The starting design was a 119-residue nanobody (VHH) directed at a bacterial YokE-like PH domain-containing protein. All structures and outcomes described here were computed, and none was measured in an assay. Residues are numbered sequentially along each chain, not by an antibody convention.

Target sequence: MKFKVYDLNTINQAKAELGFNPNSLNLTVFLGPGNTAAMISYLTMFARDYYNLSFEQNGLLLIKRSKATNKLIKEDYTFIPNEEIQSIQFKSGLLMHRLFVTDRSGKRTIFRTSRFWLGIPWQAQSVKQVADSYGRQ

Starting nanobody: QVQLVESGGGLVQPGGSLRLSCAASGSVPSFYLMGWYRQAPGEQRESVASMNRRGKAYYADSVKGRFTISRDNAKNTVALQMNSLKPEDTAVYYCHAQQQPDGTLWFYWGQGTQVTVSS

Here is the predicted structure of the unmutated complex.
Amino acid sequence: MKFKVYDLNTINQAKAELGFNPNSLNLTVFLGPGNTAAMISYLTMFARDYYNLSFEQNGLLLIKRSKATNKLIKEDYTFIPNEEIQSIQFKSGLLMHRLFVTDRSGKRTIFRTSRFWLGIPWQAQSVKQVADSYGRQ
Amino acid sequence: QVQLVESGGGLVQPGGSLRLSCAASGSVPSFYLMGWYRQAPGEQRESVASMNRRGKAYYADSVKGRFTISRDNAKNTVALQMNSLKPEDTAVYYCHAQQQPDGTLWFYWGQGTQVTVSS
């Protein structure tokens, strides 16, 4: 039940209902808290916002996940059109990887992800494809 | 620093043809991808056609068989031959390019050129 929230069929159905390509590449990512108070303690690790990020032909689609159920909240999605993107860069790390999305104003959003995600068997292949596309050092 | 400049837009009758051209100027890198997007009034901007530097072309379904993209890597130019134009092709057409140095993908856009298909 809750573990099925990461099934590709579930994700792709949500994308199709929003009018996006159900076969586009998916990546499970998170953002840390965005304010100064959350930077102080280990509680910032538990304040993470989790998303499904998909690479659409015309931009990036982010669908937020419920903190309570991990279900995709289709009404809480963001689409970042390609014309608003200045650059995308993937950086590998020891435990976590980073996807940097820089908009036209120079603002950077840093999404974090991992190759290994319990209950998400497709995640490792997605990370590999993203690294191959955006991560050459 | 890098500027993409479109040309060739205009007014044409249905069934007619236009050729769009885009030239890059400034400190021009070797682009990973060059192509065309369009945006009609009240619509989202959509990809029309693109070509990687090895010559592989990609087309939106709505233009396949009617539009042909071509690219000159030495001159950093891309062109779009648009045949059998329909009123539904009326839009601002934007040149688009992507550069990928050191694993970072950089996006570039032209200012757009108007294409109007009307009787």

The binder lay with its CDR3 loop along a target strand. Its Leu105 and Phe107 formed backbone hydrogen bonds with target Ile88 and Gln86, respectively. The Phe107 ring rested against target Asn82, Ile85, Gln86 and Ile88, while Leu105 met target Tyr134. Binder Thr104 and Trp106 also lay against the strand, and binder Gln100 hydrogen-bonded to the backbone of target Ser133. Framework residues Tyr37, Arg45, Ser47 and Trp109 engaged the target's Gln57–Asn58 loop and its helical Asn82 and Glu83.

## Design 1: positions 29, 100 and 103

Substituting binder proline 29 to serine, glutamine 100 to leucine and glycine 103 to glutamine tightened the predicted hold on the target. In CDR3, Leu100 gave up the hydrogen bond to target Ser133 and packed on target Tyr134, whose ring suits a nonpolar partner. Gln103 lay against target Tyr134, Gly135 and Arg136, which glycine had only grazed. Position 29, in CDR1, had no lasting contact in either form. Fuller coverage of Tyr134 may explain the gain, although no substitution was isolated. This design became the current lead.

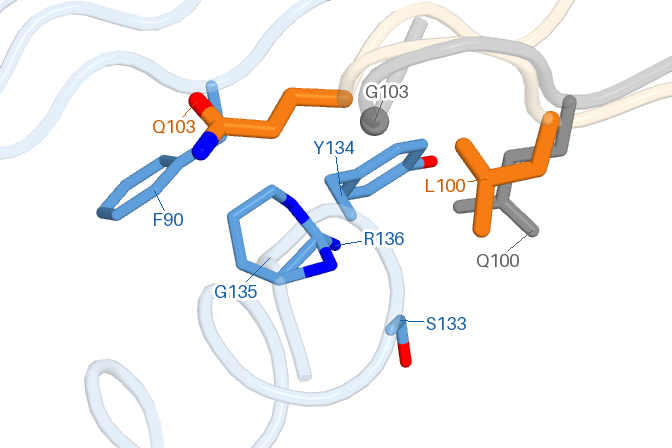
Glycine 103 to glutamine and glutamine 100 to leucine near target Ser133, Tyr134, Gly135 and Arg136, with old side chains gray, new ones orange and target residues blue. Here and below, any dashes link polar atoms that lie close in one sampled model; a bond that most other predictions lack is treated as absent in the text.

## Design 2: position 101

The predicted effect of proline 101 to isoleucine, judged against the current lead, was an improvement. Neither residue made steady contact with the target. However, binder Gln103 gained a backbone hydrogen bond with target Phe90 and lost its packing on Gly135, while binder Phe107 stopped packing on target Gln86. Removing proline's constraint plausibly let CDR3 pair further along the strand. Ile101 was carried forward.

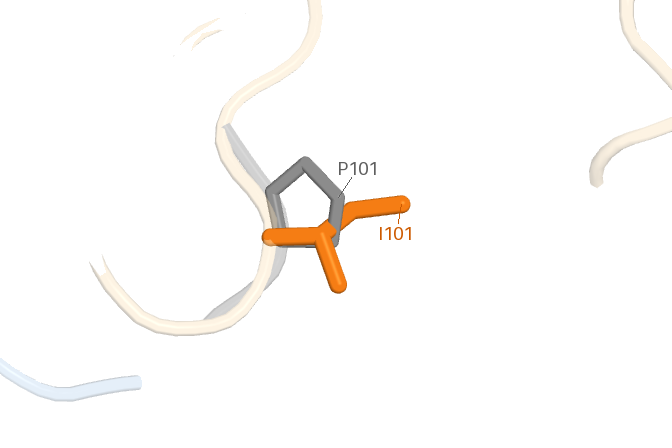
Proline 101 to isoleucine, with no target residue close enough to draw.

## Design 3: positions 58, 103 and 107

When tyrosine 58 to threonine, glutamine 103 to tryptophan and phenylalanine 107 to asparagine were applied, modelled binding weakened sharply. The variant could not be placed reliably on the target. In the lead, Tyr58 of CDR2 brushed target Gln57, Gln103 paired with target Phe90, and Phe107 covered target Ile85 and Ile88. Small, polar asparagine would suit those isoleucines poorly, but the other substitutions may have contributed. The lead was unchanged.

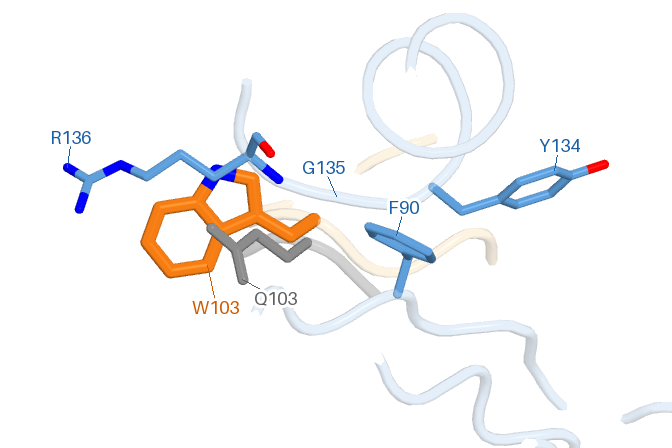
Glutamine 103 to tryptophan beside target Phe90, Tyr134, Gly135 and Arg136.

## Design 4: position 107

With phenylalanine 107 to leucine, binding was expected to decrease relative to the current lead. Leucine kept the backbone hydrogen bonds to target Gln86 and Arg104 and still packed on Asn82 and Ile85, but it no longer reached Ile88. Nonpolar character alone therefore seemed insufficient, with the ring's reach or shape also mattering. Phe107 was retained.

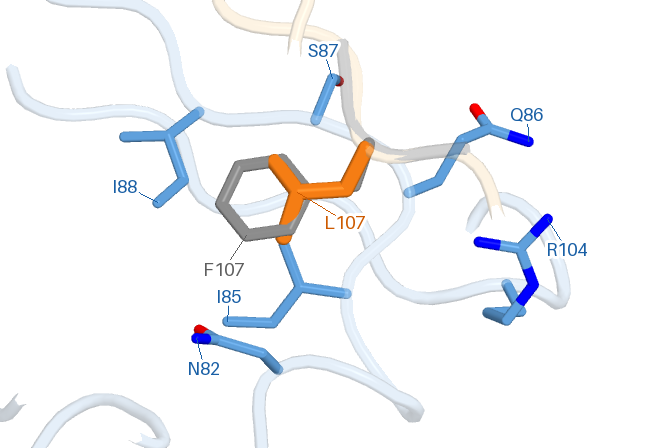
Phenylalanine 107 to leucine among target Asn82, Ile85, Gln86 and Ile88.

## Design 5: positions 102 and 104

Predicted affinity for the variant with aspartate 102 to glycine and threonine 104 to arginine fell steeply, and its position on the target was uncertain. In the lead, binder Asp102 had skimmed target Gln89 and Thr104 had packed on it. Glycine could have loosened the loop, arginine lacks threonine's strand-favoring branched shape, and together they made CDR3 more positive. These possibilities were not separated, and neither substitution was kept.

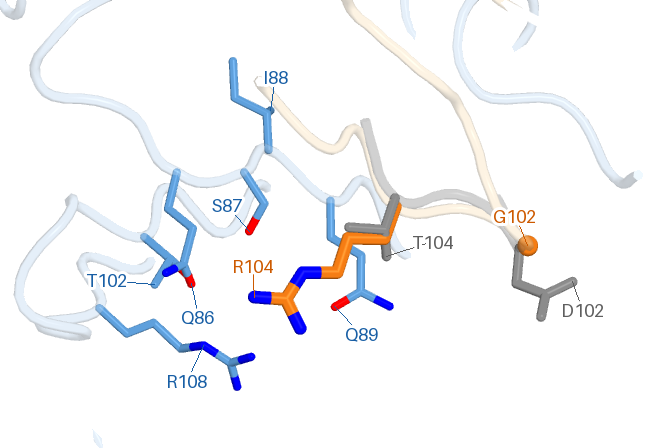
Threonine 104 to arginine and aspartate 102 to glycine, laid onto the earlier design's pose, near target Ser87, Ile88 and Gln89.

## Design 6: positions 105 and 107

Leucine 105 to serine with phenylalanine 107 to tryptophan left the predicted hold far looser than that of the current lead. No dependable binding arrangement emerged. Both original residues had combined backbone pairing with nonpolar packing. Serine would offer little surface to target Tyr134, and tryptophan might be too large for the site at target Ile85 and Ile88. The pair was discarded.

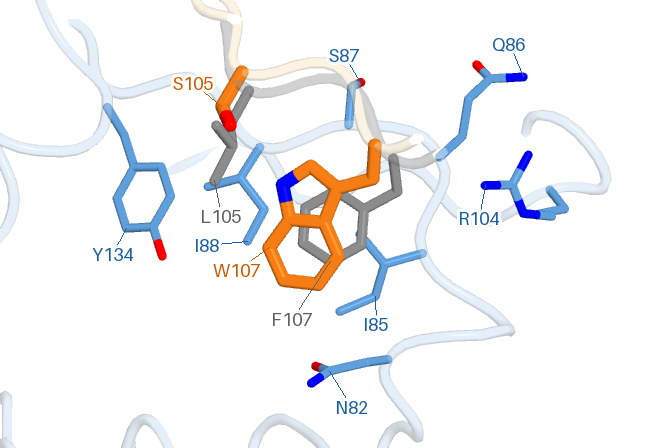
Phenylalanine 107 to tryptophan and leucine 105 to serine near target Ile85, Ile88 and Tyr134.

## Design 7: positions 50 and 107

The computed effect of serine 50 to glycine with phenylalanine 107 to arginine was a large reduction in binding. The complex could not be modelled with confidence. Binder Ser50, in CDR2, had only grazed target Gln57, so placing a charge where Phe107 met the target's isoleucines was the likelier, though unproven, cause. The lead stood.

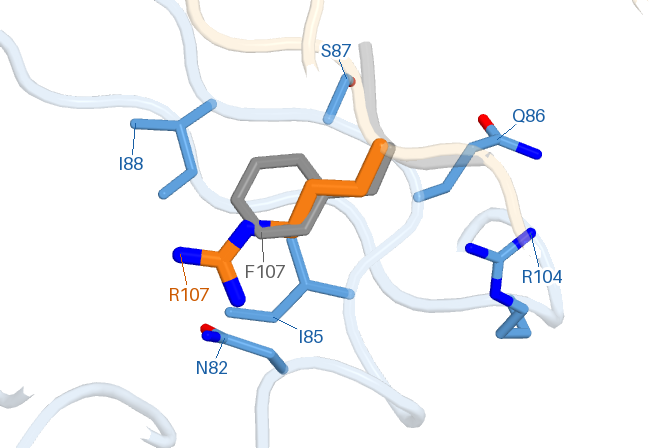
Phenylalanine 107 to arginine, laid onto the earlier design's pose, near target Asn82, Ile85 and Ile88.

## Design 8: positions 50 and 107

When serine 50 to tyrosine was applied with phenylalanine 107 to leucine, binding was predicted to weaken greatly. Binder Tyr50 now packed on target Gln57, while Leu107 again missed target Ile88. The loss exceeded that from Leu107 alone, suggesting that the bulky tyrosine added a cost despite its new contact. Neither substitution was adopted.

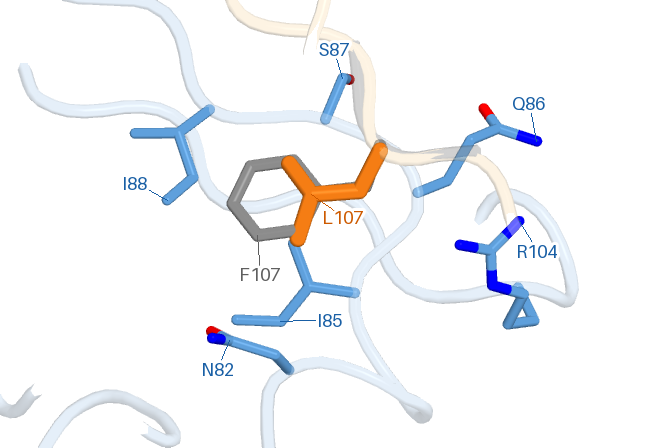
Phenylalanine 107 to leucine beside target Asn82, Ile85, Gln86 and Ile88.

## Design 9: position 108

With tyrosine 108 to glutamine, binding was expected to fall below that of the current lead. This CDR3 residue lost its faint contact with target Arg104. Elsewhere, binder Tyr32 came to rest on target Ser133, and binder Gln103 lost its backbone bond with target Phe90. These shifts suggested that Tyr108 helped to position the loop, and it was retained.

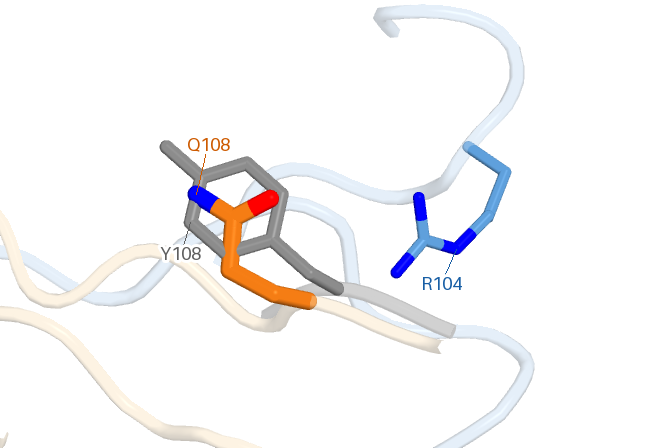
Tyrosine 108 to glutamine near target Arg104.

## Design 10: position 31

Predicted affinity for the phenylalanine 31 to leucine variant stayed about the same. Neither side chain at this CDR1 position contacted the target consistently, in keeping with the neutral result. The lead kept Phe31 at this stage.

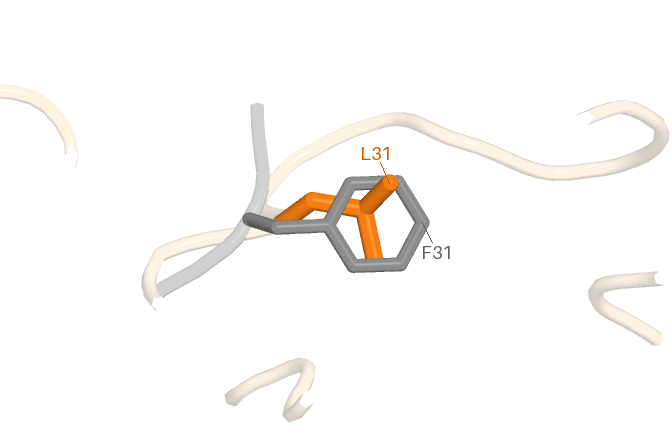
Phenylalanine 31 to leucine, with no target residue within drawing range.

## Design 11: positions 30, 103 and 106

Serine 30 to arginine, glutamine 103 to glycine and tryptophan 106 to tyrosine left the modelled hold much as it was. Position 30 remained without steady contact. Gly103 lost the backbone bond with target Phe90, and Tyr106 packed on target Ser87 but no longer on Gln86. The lost contacts were apparently dispensable in this combination, although opposing effects could have cancelled. The lead was not replaced.

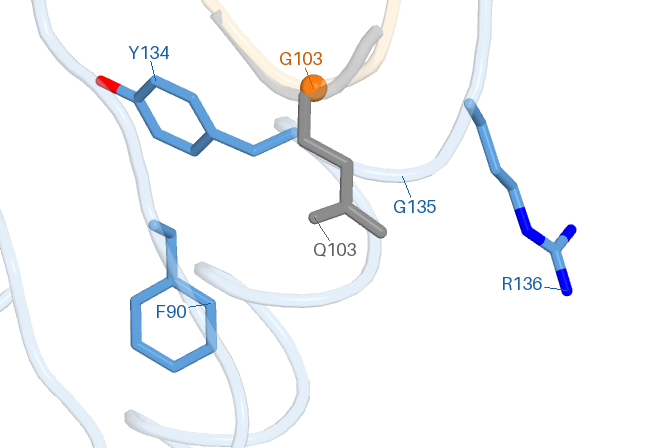
Glutamine 103 to glycine near target Phe90, Tyr134, Gly135 and Arg136.

## Design 12: positions 100 and 105

The predicted effect of leucine 100 to tyrosine with leucine 105 to histidine was a large reduction in binding. Tyr100 left target Tyr134 to pack on Arg136 and Gln137 and hydrogen-bond to their backbone. His105 kept leucine's contacts and added a hydrogen bond to the backbone of target Ser133, while binder Gln103 lost its bond with target Phe90. The new polar contacts apparently did not compensate for replacing the nonpolar pair around Tyr134. Both leucines were retained.

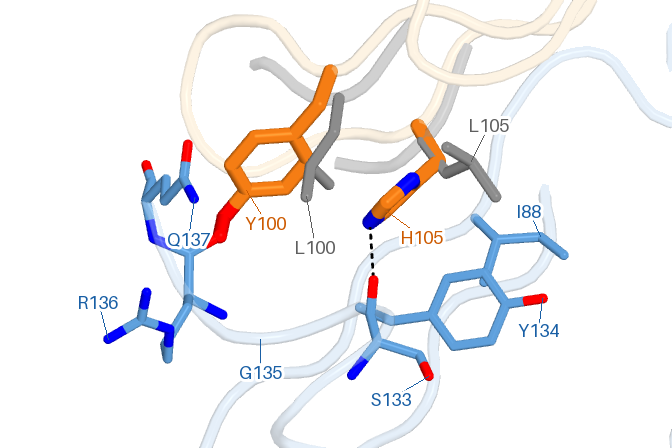
Leucine 105 to histidine and leucine 100 to tyrosine near target Ser133, Tyr134, Arg136 and Gln137.

## Design 13: positions 58, 103 and 104

When tyrosine 58 to threonine, glutamine 103 to asparagine and threonine 104 to serine were applied, modelled binding weakened. Thr58 still brushed target Gln57, Asn103 preserved the backbone bond with target Phe90, and Ser104 added a hydrogen bond to its packing on target Gln89. All the new side chains were smaller, but the contacts did not explain the decline. None was carried forward.

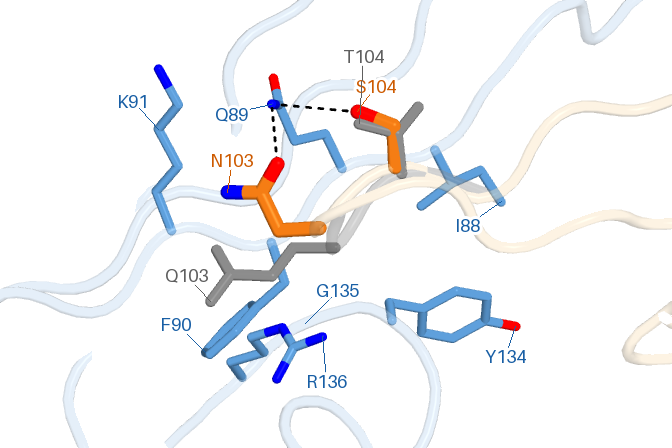
Glutamine 103 to asparagine and threonine 104 to serine near target Gln89, Phe90 and Tyr134.

## Design 14: positions 103 and 107

With glutamine 103 to leucine and phenylalanine 107 to tyrosine, binding was expected to drop far below that of the current lead. Leu103 lost the backbone bond with target Phe90. Tyr107 kept phenylalanine's packing and its bond with target Gln86, but lost the backbone bond to target Arg104. A hydroxyl may be costly beside the target's isoleucines, although its effect could not be separated from that of Leu103. The lead was unchanged.

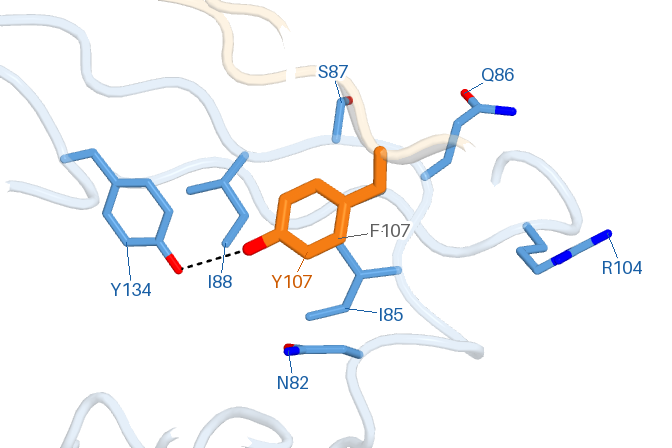
Phenylalanine 107 to tyrosine among target Asn82, Ile85, Ile88 and Arg104.

## Design 15: positions 31 and 52

Predicted affinity for the variant with phenylalanine 31 to leucine and asparagine 52 to aspartate went up. Neither position had steady target contact before or after, but binder Gln103 gained packing on target Tyr134. Because Leu31 alone had been neutral, the gain probably came from Asp52 in CDR2, alone or together with Leu31. Its negative charge might have influenced loop shape or attraction to the target, but the contacts did not establish a mechanism. This design became the current lead.

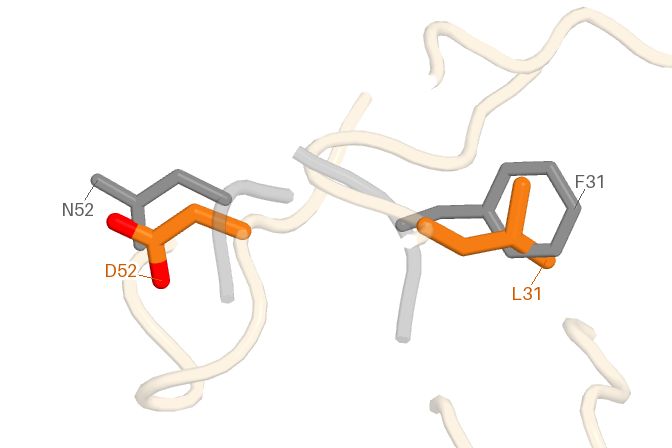
Phenylalanine 31 to leucine and asparagine 52 to aspartate, with no target residue near enough to draw.

## Design 16: positions 104 and 107

Threonine 104 to serine with phenylalanine 107 to methionine left the predicted hold much looser, and the binder could not be placed with confidence. In the lead, Thr104 packed on and hydrogen-bonded to target Gln89, while Phe107 covered target Asn82, Ile85 and Ile88. Exchanging a branched residue and a rigid ring for more flexible ones may have unsettled the strand pairing. Neither substitution was kept.

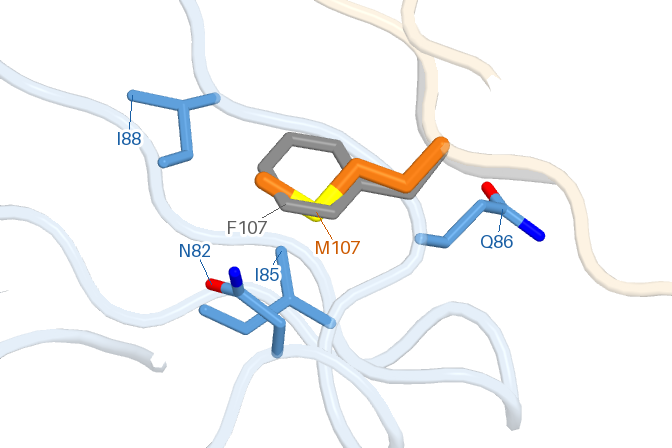
Phenylalanine 107 to methionine near target Asn82, Ile85, Gln86 and Ile88.

## Design 17: position 58

The computed effect of tyrosine 58 to leucine was a reduction in binding. Binder Tyr58 packed on target Gln57 in the current lead, whereas leucine made no lasting contact. The longer aromatic side chain probably reached that loop better, consistent with the declines in both designs containing Thr58. Tyr58 was retained.

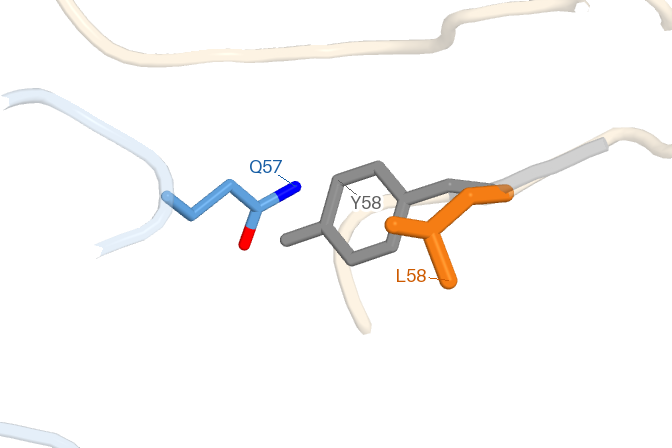
Tyrosine 58 to leucine beside target Gln57.

## Final design and target preferences

Design 15 was the best overall, with a confidently modelled interface and far stronger predicted binding than the starting nanobody. It carried Ser29, Leu31, Asp52, Leu100, Ile101 and Gln103.

Final sequence: QVQLVESGGGLVQPGGSLRLSCAASGSVSSLYLMGWYRQAPGEQRESVASMDRRGKAYYADSVKGRFTISRDNAKNTVALQMNSLKPEDTAVYYCHAQQLIDQTLWFYWGQGTQVTVSS

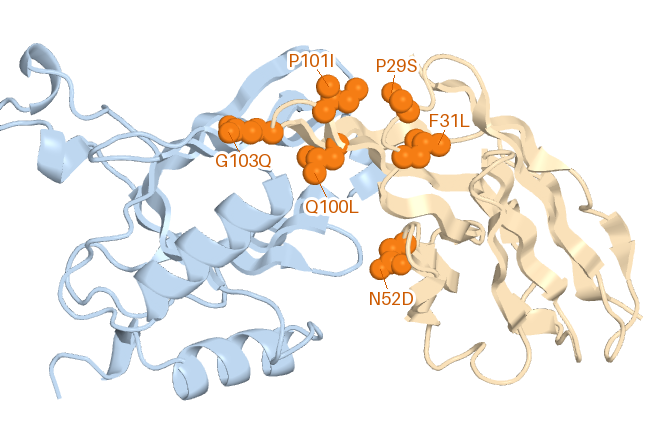
The final complex, with the target pale blue, the binder pale orange and side chains that differ from the start as orange spheres.

The predictions favored a CDR3 paired with the target's Gln86–Phe90 strand through the backbone of binder positions 103, 105 and 107. Phenylalanine was preferred at 107, against target Asn82, Ile85 and Ile88. Every design replacing it fared worse, although only leucine was tested alone. The best design also placed nonpolar Leu100 and Leu105, together with Gln103, against target Tyr134, and compact Thr104 against target Gln89. Binder position 106 accepted tryptophan or, in one combination, tyrosine.

At the target's Gln57–Asn58 loop, the predictions favored aromatic Tyr58 and small Ser50 on the binder. Framework Tyr37, Arg45, Ser47 and Trp109 remained in contact with that loop or with target Asn82 and Glu83, but were never varied. Indirect support also appeared to matter: Ile101 was preferred to proline, Tyr108 to glutamine and, alongside Leu31, Asp52 to asparagine. The predictions argued against replacing Phe107, adding bulk at binder position 50, or trading the leucines around target Tyr134 for polar residues, even when those formed new hydrogen bonds.